Researcher: The target is a bifunctional nuclease family protein from Planctomycetota: MLAEIPVELSKVEIRERSPQQLILLQEIGGERKIPIAIGILEAFEIERKLLGSAAPRPMTHDLMGSILDALDVRLEQIVITDLRDHTFFAALHLRLPDGGTQVIDARPSDAIALAVQKKAPMFALEHVLDKVNQAE

The starting design is a 70-residue minibinder: SVEFEFVRDGNDEDDKIAKEYFHKILMAKNREEAKKYLKEAMKYFPDEKDLLKIFKQKANYFYGIPLDFQ

Computed backbone of the complex, before any changes:
């Protein structure tokens, strides 16, 4: 199995001339970085979560978190699992109330927003870090 | 400790003010205060179409302020 390498959100770039914004994940205890393209609405949500601001309107990720809370399901971690055709893949690792686990495919932007909201640790599989940092 | 950066064709002072309004619109107390900040930003950046589009999208997303707000 591939090693899970801890990463943290280090930067959000708002690009006024692009439909896609950039987030930067950085290896904890190392130098490797993962730049991930996200939408402007996801960038607004990530800013809000980082500033600890309550939304004036209900937001989708707030609802997702409330559903998990109501079901007594914990977000244990998120993992950036793959990079294929310039597309990053992520997974949510959920702990169920019976002690079981569920791994759910997610877009990285959604996984990261939920991880910031829930203060869950973030990881990347090492082969993802290798691909990004060895790109031709 | 997350760094926020605007990638734009401005000078350093304008970039600082743009970032300030980006955060202020989110941190507004209510819809009317968000409108006020949006109007201030539109006055300060009257010709910055791409920047103002971002501010309008944010005001719409959080407060329902129309995208064609004047």
């Amino acid at each position: 199995m591939l090693a899970e390498i801890p990463v943290e959100l280090s930067k959000v770039e708002i690009r006024e001339r692009s439909p896609q914004q950039l987030i930067l994940l950085q290896e904890i205890g190392g130098e490797r970085k993962i730049p991930i393209a996200i939408g402007i609405l996801e960038a607004f949500e990530i800013e809000r979560k980082l500033l600890g601001s309550a939304a004036p309107r209900p937001m989708t990720h707030d609802l997702m978190g409330s559903i998990l809370d109501a079901l007594d399901v914990r977000l244990e971690q998120i993992v950036i699992t793959d990079l294929r055709d310039h597309t990053f893949f992520a997974a949510l690792h959920l702990r169920l109330p019976d002690g079981g686990t569920q791994v759910i495919d997610a877009r990285p932007s959604d996984a990261i927003a939920l991880a910031v909201q829930k203060k869950a640790p973030m990881f990347a599989l090492e082969h993802v870090l290798d691909k990004v940092n060895q790109a031709e | 400790s997350v760094e926020f950066e605007f990638v734009r064709d401005g000078n350093d002072e304008d970039d600082k003010i743009a970032k300030e309004y980006f955060h202020k619109i989110l941190m507004a107390k209510n819809r009317e205060e968000a409108k006020k900040y949006l109007k201030e930003a539109m006055k300060y950046f009257p010709d910055e179409k791409d920047l103002l589009k971002i501010f309008k999208q944010k005001a719409n997303y959080f407060y329902g302020i129309p995208l064609d707000f004047q």

Where do they meet?

Modeller: The binder's first strand pairs with the target strand running from S10 to R15. Two binder helices cover target I14 and the target helix bearing F44, E45 and E47, while a binder loop meets target E16 and R17. All structures and outcomes here are computed predictions, plausible but unconfirmed by measurement. Target residues are labelled as such; the rest are the binder's.

Researcher: What does R8→K + K58→R + Y61→F do? R8 and K58 form salt bridges with target E16 and E47, respectively, and Y61 hydrogen-bonds to target E45 and R57.

Modeller: It ranks worse than the start. R58 keeps its bridge, but K8 only grazes target E16 and F61 makes neither hydrogen bond. Either loss could contribute.

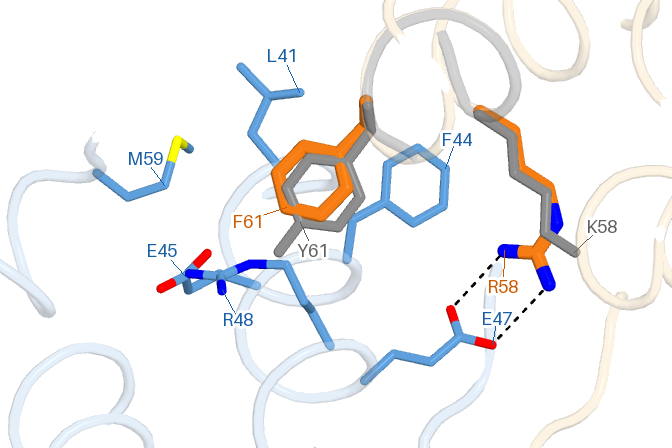
Y61→F and K58→R near target F44, E45 and E47, with the old binder overlaid on the new pose, old side chains gray, new ones orange and target residues blue. These views use one predicted model apiece and draw its polar contacts as dashes; the text follows the consensus of the predictions, so the two can differ.

Researcher: And E5→Y + F6→L + K58→Y + Y61→F? E5 pairs with target K11, F6 touches target I14, and K58 and Y61 both meet target F44.

Modeller: This ranks worse. All four still make contact, but the salt bridges at 5 and 58 and the hydrogen bonds at 61 disappear, perhaps with too little gained in return.

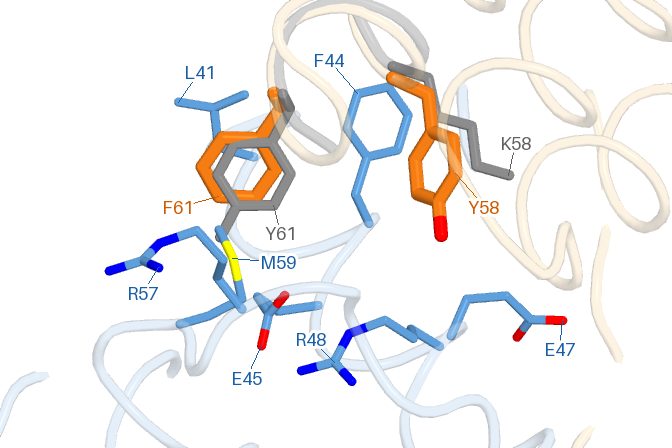
Y61→F and K58→Y beside target F44, E45, E47 and R57.

Researcher: What about R8→M + F22→M + D50→P? R8 and D50 contact target E16; F22, in the first helix, lies against target I14, F44 and E47.

Modeller: The ranking hardly moves, so the start stays. M8 and P50 touch target E16 without a salt bridge, and M22 keeps only target F44. The R8 bridge therefore looks dispensable.

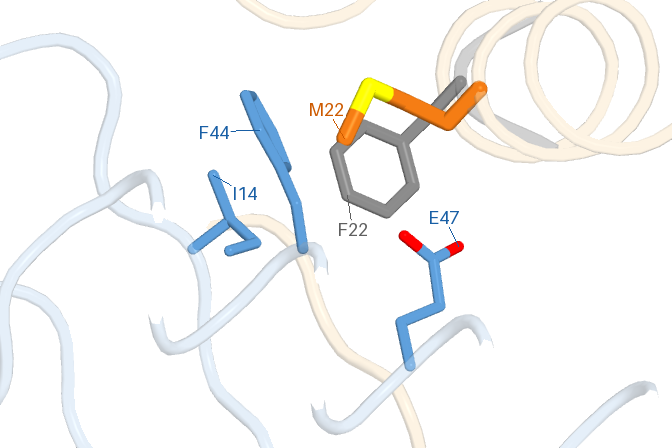
F22→M with target I14, F44 and E47.

Researcher: How does F4→G + H23→L + D50→L fare? F4 rests on target V12, E47 and L50, H23 hydrogen-bonds to target E47, and D50 touches target E16.

Modeller: It ranks far worse, with no reliable placement on the target. Glycine removes a large side chain and may loosen the pairing strand, though its effect is not isolated.

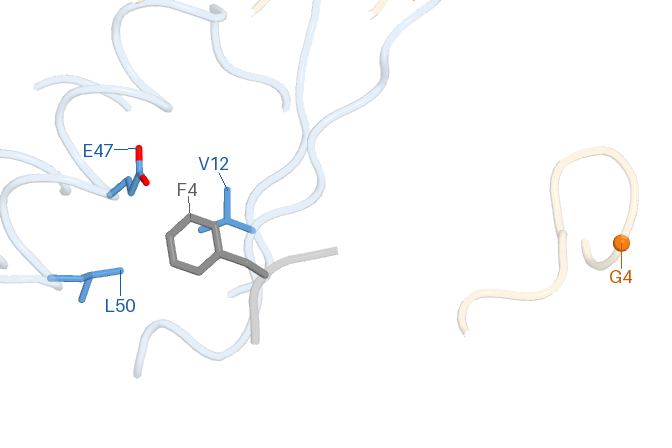
F4→G overlaid on the earlier pose, with target V12, E47 and L50.

Researcher: D9, in the loop, forms a salt bridge with target R17. What happens with D9→E?

Modeller: It ranks about the same and is not kept. The longer acid only brushes target E16 and R17, suggesting that this bridge adds little here.

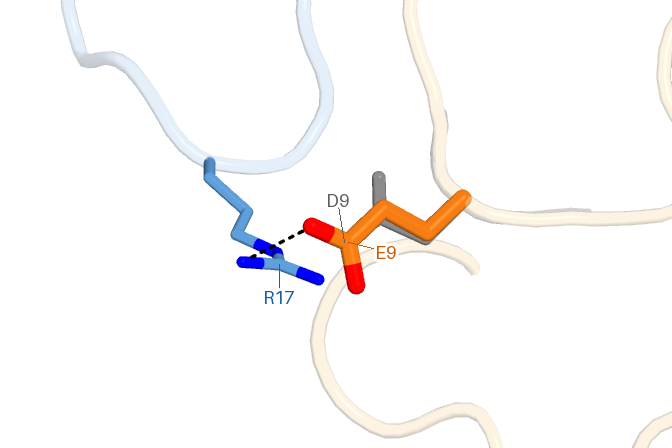
D9→E beside target R17.

Researcher: Take F4→M + D50→R + F62→Y. F4 touches target V12, E47 and L50, D50 meets target E16, and F62 sits among target F44, R48, P56 and M59.

Modeller: This ranks better and becomes the best design so far. Y62 keeps the ring contacts and adds hydrogen bonds to target E45 and the backbone of target F44. R50 reaches target R17, while M4 loses target L50. Tyrosine plausibly suits this partly polar patch, but the credit cannot be divided.

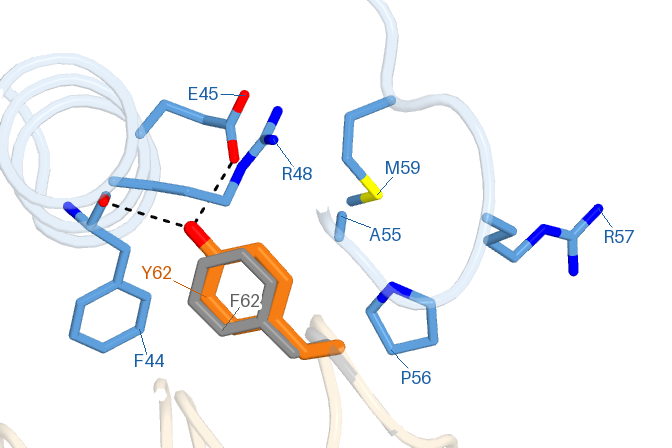
F62→Y among target F44, E45, R48 and M59.

Researcher: From there, what of F6→E + R8→L + R50→F + Y61→D? F6 touches target I14, R8 and R50 meet target E16, and Y61 covers target L41, F44, E45 and M59.

Modeller: The design ranks far worse, and its pose is uncertain. Placing acids against hydrophobic surface, one of them near target E45, is a possible cause.

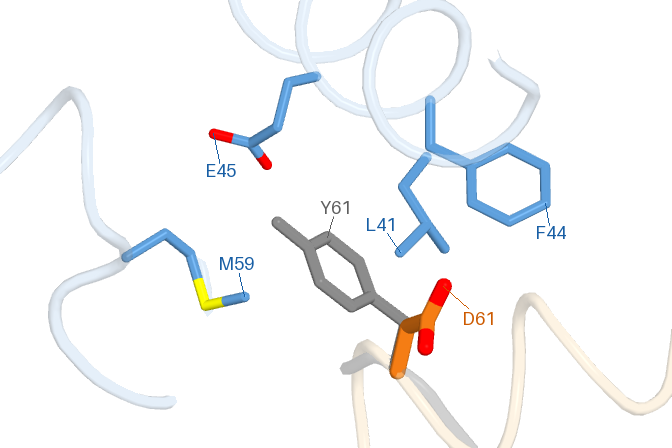
Y61→D overlaid on the earlier pose, with target L41, F44, E45 and M59.

Researcher: And V2→K + M4→Q + K58→M? V2 contacts target L9, K11 and L50, M4 contacts target V12 and E47, and K58 bridges to target E47.

Modeller: It ranks far worse. K2 scarcely reaches the target, Q4 leaves target V12 for target L50 and L51, and M58 retains only target F44. Polar side chains at 2 and 4 may fit this hydrophobic stretch poorly.

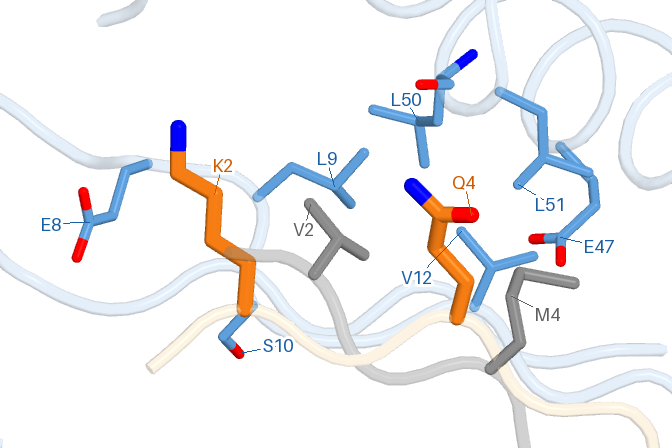
V2→K and M4→Q near target L9, V12, E47 and L50.

Researcher: How about E3→T + R8→N + F22→I + Y61→W? E3 pairs through its backbone with target S10 and V12, R8 bridges to target E16, and both rings touch target F44.

Modeller: This ranks far worse, and no dependable pose emerges. Reshaping two residues around target F44 might disrupt packing, but the cause is unresolved.

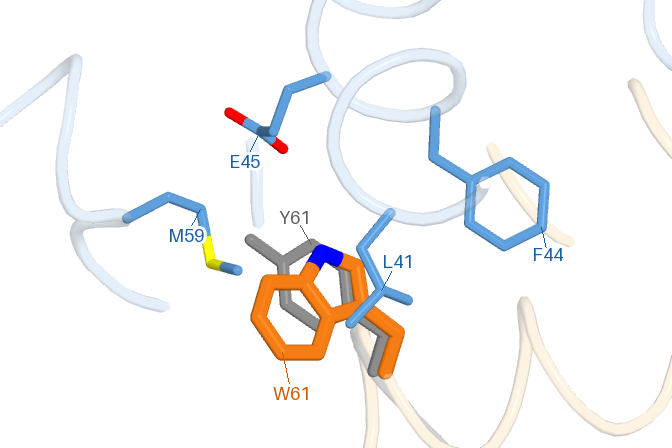
Y61→W with target L41, F44, E45 and M59.

Researcher: V7 lies against target E13 and R15, with backbone bonds to target I14 and E16. What does V7→N do?

Modeller: It ranks level with the best design so far, so valine stays. N7 gains a hydrogen bond to target E13 and loses the backbone bond to target E16. This polar neighbourhood seems to accept either residue.

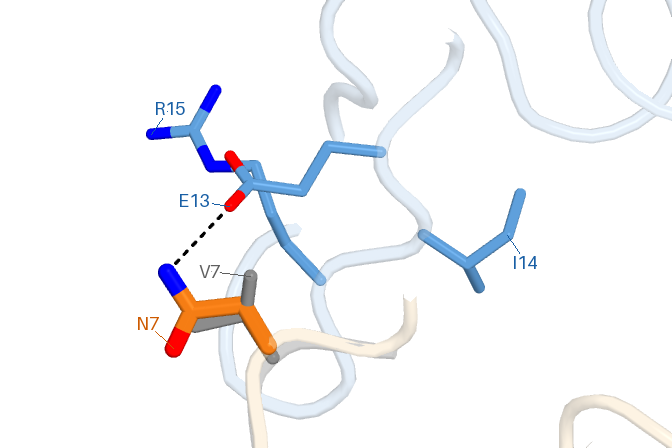
V7→N beside target E13, I14 and R15.

Researcher: What about F22→I alone, replacing the ring against target I14, F44 and E47?

Modeller: That ranks worse. I22 merely skims target E47, and I54 also loses target I14. The shorter, branched side chain probably cannot reach target F44, as phenylalanine and methionine do.

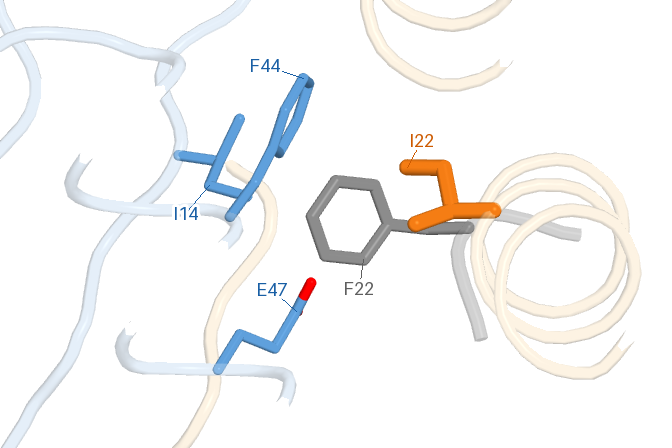
F22→I with target I14, F44 and E47.

Researcher: Consider M4→E + F22→L + R50→E + I54→T. M4 touches target V12 and E47, R50 meets target E16 and R17, and F22 and I54 share target I14 and F44.

Modeller: It ranks far worse. E4 has no stable contact, L22 and T54 shift toward target E16, and E50 keeps target R17. E3 loses a strand-pairing bond. Stripping hydrophobic support probably lets the binder slip.

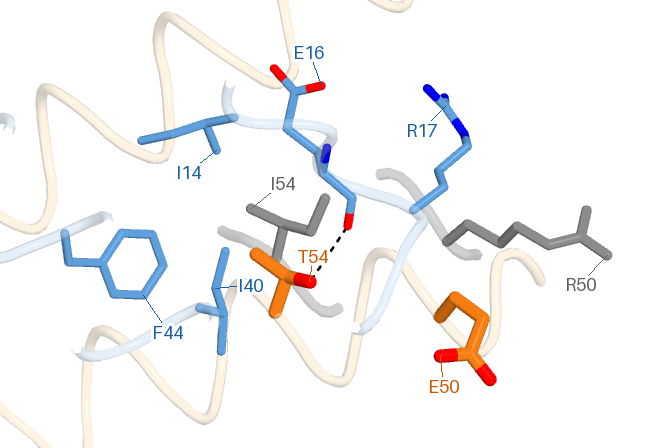
I54→T and R50→E near target I14, E16, R17 and F44.

Researcher: And F6→T + R8→K + D9→N? F6 touches target I14, while R8 and D9 bridge to target E16 and R17.

Modeller: This ranks far worse. All three contacts fade or vanish, as does the backbone bond from V7 to target E16. Losses tolerated elsewhere may add up when the strand end and loop loosen together.

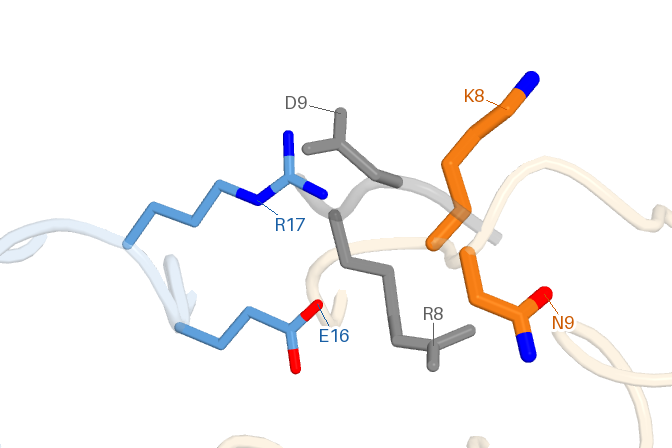
R8→K and D9→N beside target E16 and R17.

Researcher: K58, in the third helix, lies on target F44 and bridges to target E47. What comes of K58→L?

Modeller: It ranks better and is carried forward. L58 keeps target F44 without the bridge, H23 hydrogen-bonds to target E47, and I54 reaches target I40. Leucine probably suits the neighbouring aromatic ring. Methionine and tyrosine here came with other substitutions, so their own effects are unknown.

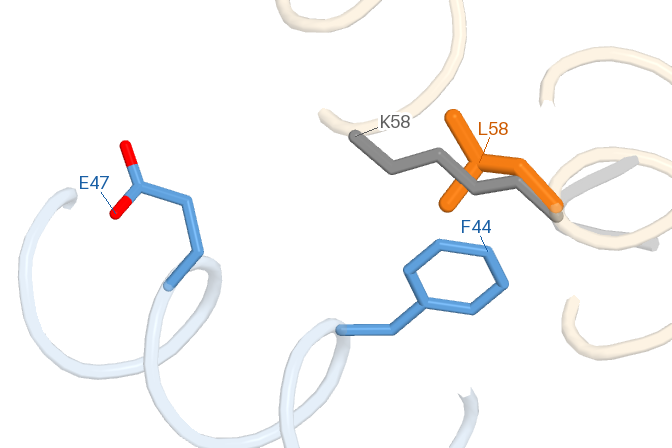
K58→L with target F44 and E47.

Researcher: What about F22→I + L51→I + Y62→I? F22 touches target I14 and F44, binder L51 grazes target E16, and Y62 hydrogen-bonds to target F44 and E45.

Modeller: The design ranks far worse. I62 retains only target A55, I22 hardly reaches target I14, and I51 changes little. Losing both rings around target F44 is the likely problem.

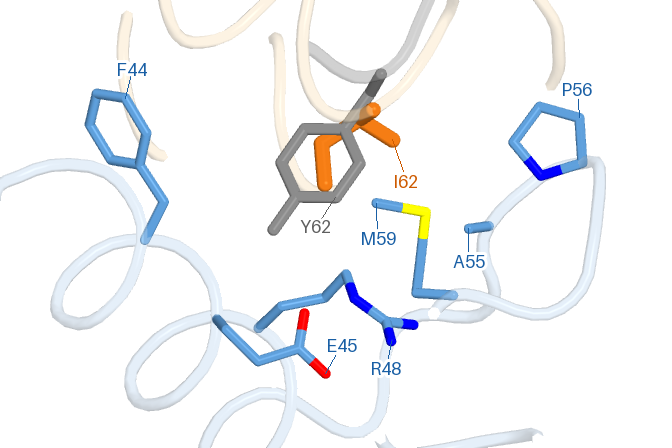
Y62→I among target F44, E45, R48 and A55.

Researcher: How does D9→L + L26→M + R50→M compare? D9 bridges to target R17, L26 rests on target E47 and R48, and R50 touches target E16 and R17.

Modeller: It ranks far worse. L9 cannot form the bridge, M26 leaves the target helix, and M50 moves to target R17 and S18. Disturbing two separate patches may explain the drop.

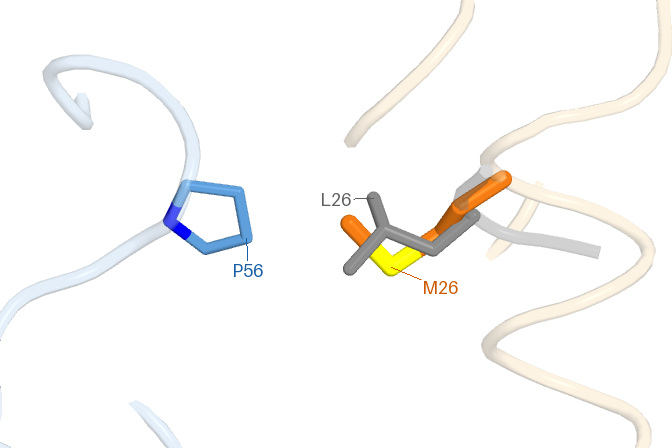
L26→M near target P56, with the old binder overlaid on the new pose.

Researcher: What does V7→N do with L58 present? V7 still lies against target E13 and R15.

Modeller: The ranking is essentially unchanged, and valine stays. N7 hydrogen-bonds to target E13 and now keeps both backbone bonds. The added bond may only replace one to water.

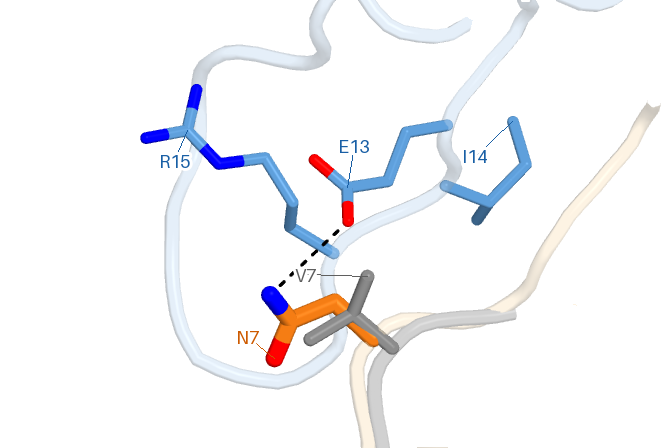
V7→N with target E13, I14 and R15.

Researcher: Binder L51, in the third helix, only brushes target E16. What about L51→F?

Modeller: It ranks far worse. F51 makes fuller contact with target E16, but V7 loses target R15 and D9 loses its bridge to target R17. The bulky ring may displace the loop or strain the binder's fold.

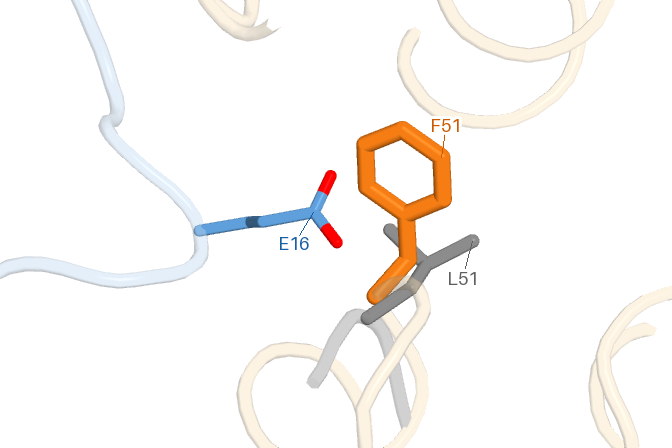
Binder L51→F beside target E16.

Researcher: And M4→F + E5→R + F6→I + K19→E? M4 now touches only target E47, E5 bridges to target K11 near the like-charged target E13, F6 meets target I14, and K19 has no lasting contact.

Modeller: This ranks better and is kept. F4 reaches target V12, I14 and E47. R5 preserves the backbone pairing while shedding both the bridge and the like-charge contact. I6 only grazes target I14, and E19 stays off the interface. Fuller packing and less repulsion are plausible reasons, though neither is isolated.

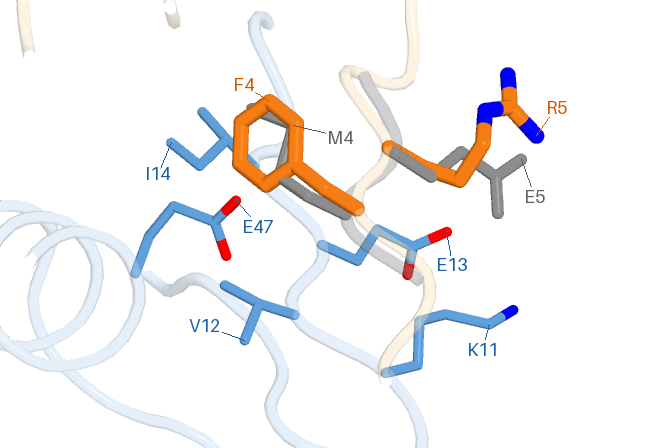
E5→R and M4→F near target K11, V12, E13, I14 and E47.

Researcher: Which design is best overall?

Modeller: That last one, which ranks far better than the start and has a confidently predicted interface: SVEFRIVRDGNDEDDKIAEEYFHKILMAKNREEAKKYLKEAMKYFPDEKRLLKIFKQLANYYYGIPLDFQ

It carries E5→R + F6→I + K19→E + D50→R + K58→L + F62→Y, with F4 restored.

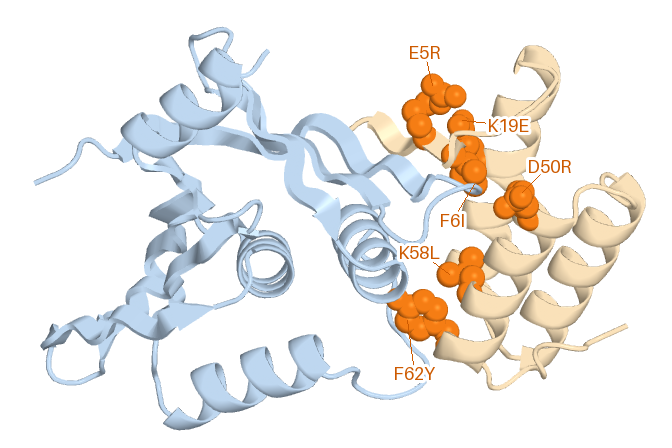
The whole final complex, with the target pale blue, the binder pale orange and side chains that differ from the start as orange spheres.

Researcher: What does this target want from a binder?

Modeller: The predictions favor a strand whose positions 3, 5 and 7 pair with the target backbone, supported by hydrophobic side chains at 2 and 4. Around target I14 and F44, they favor phenylalanine over isoleucine at 22 and leucine over lysine at 58, both shown by single substitutions. Combined substitutions suggest keeping L26, I54 and Y61, plus a tyrosine at 62 that both packs and hydrogen-bonds near target E45.

Individual salt bridges appear negotiable, and an extra hydrogen bond at 7 brings no clear gain. The predictions disfavor a bulky ring at binder position 51, as well as designs that put glycine or polar residues at 4, set acids against hydrophobic patches, or weaken positions 6, 8 and 9 together.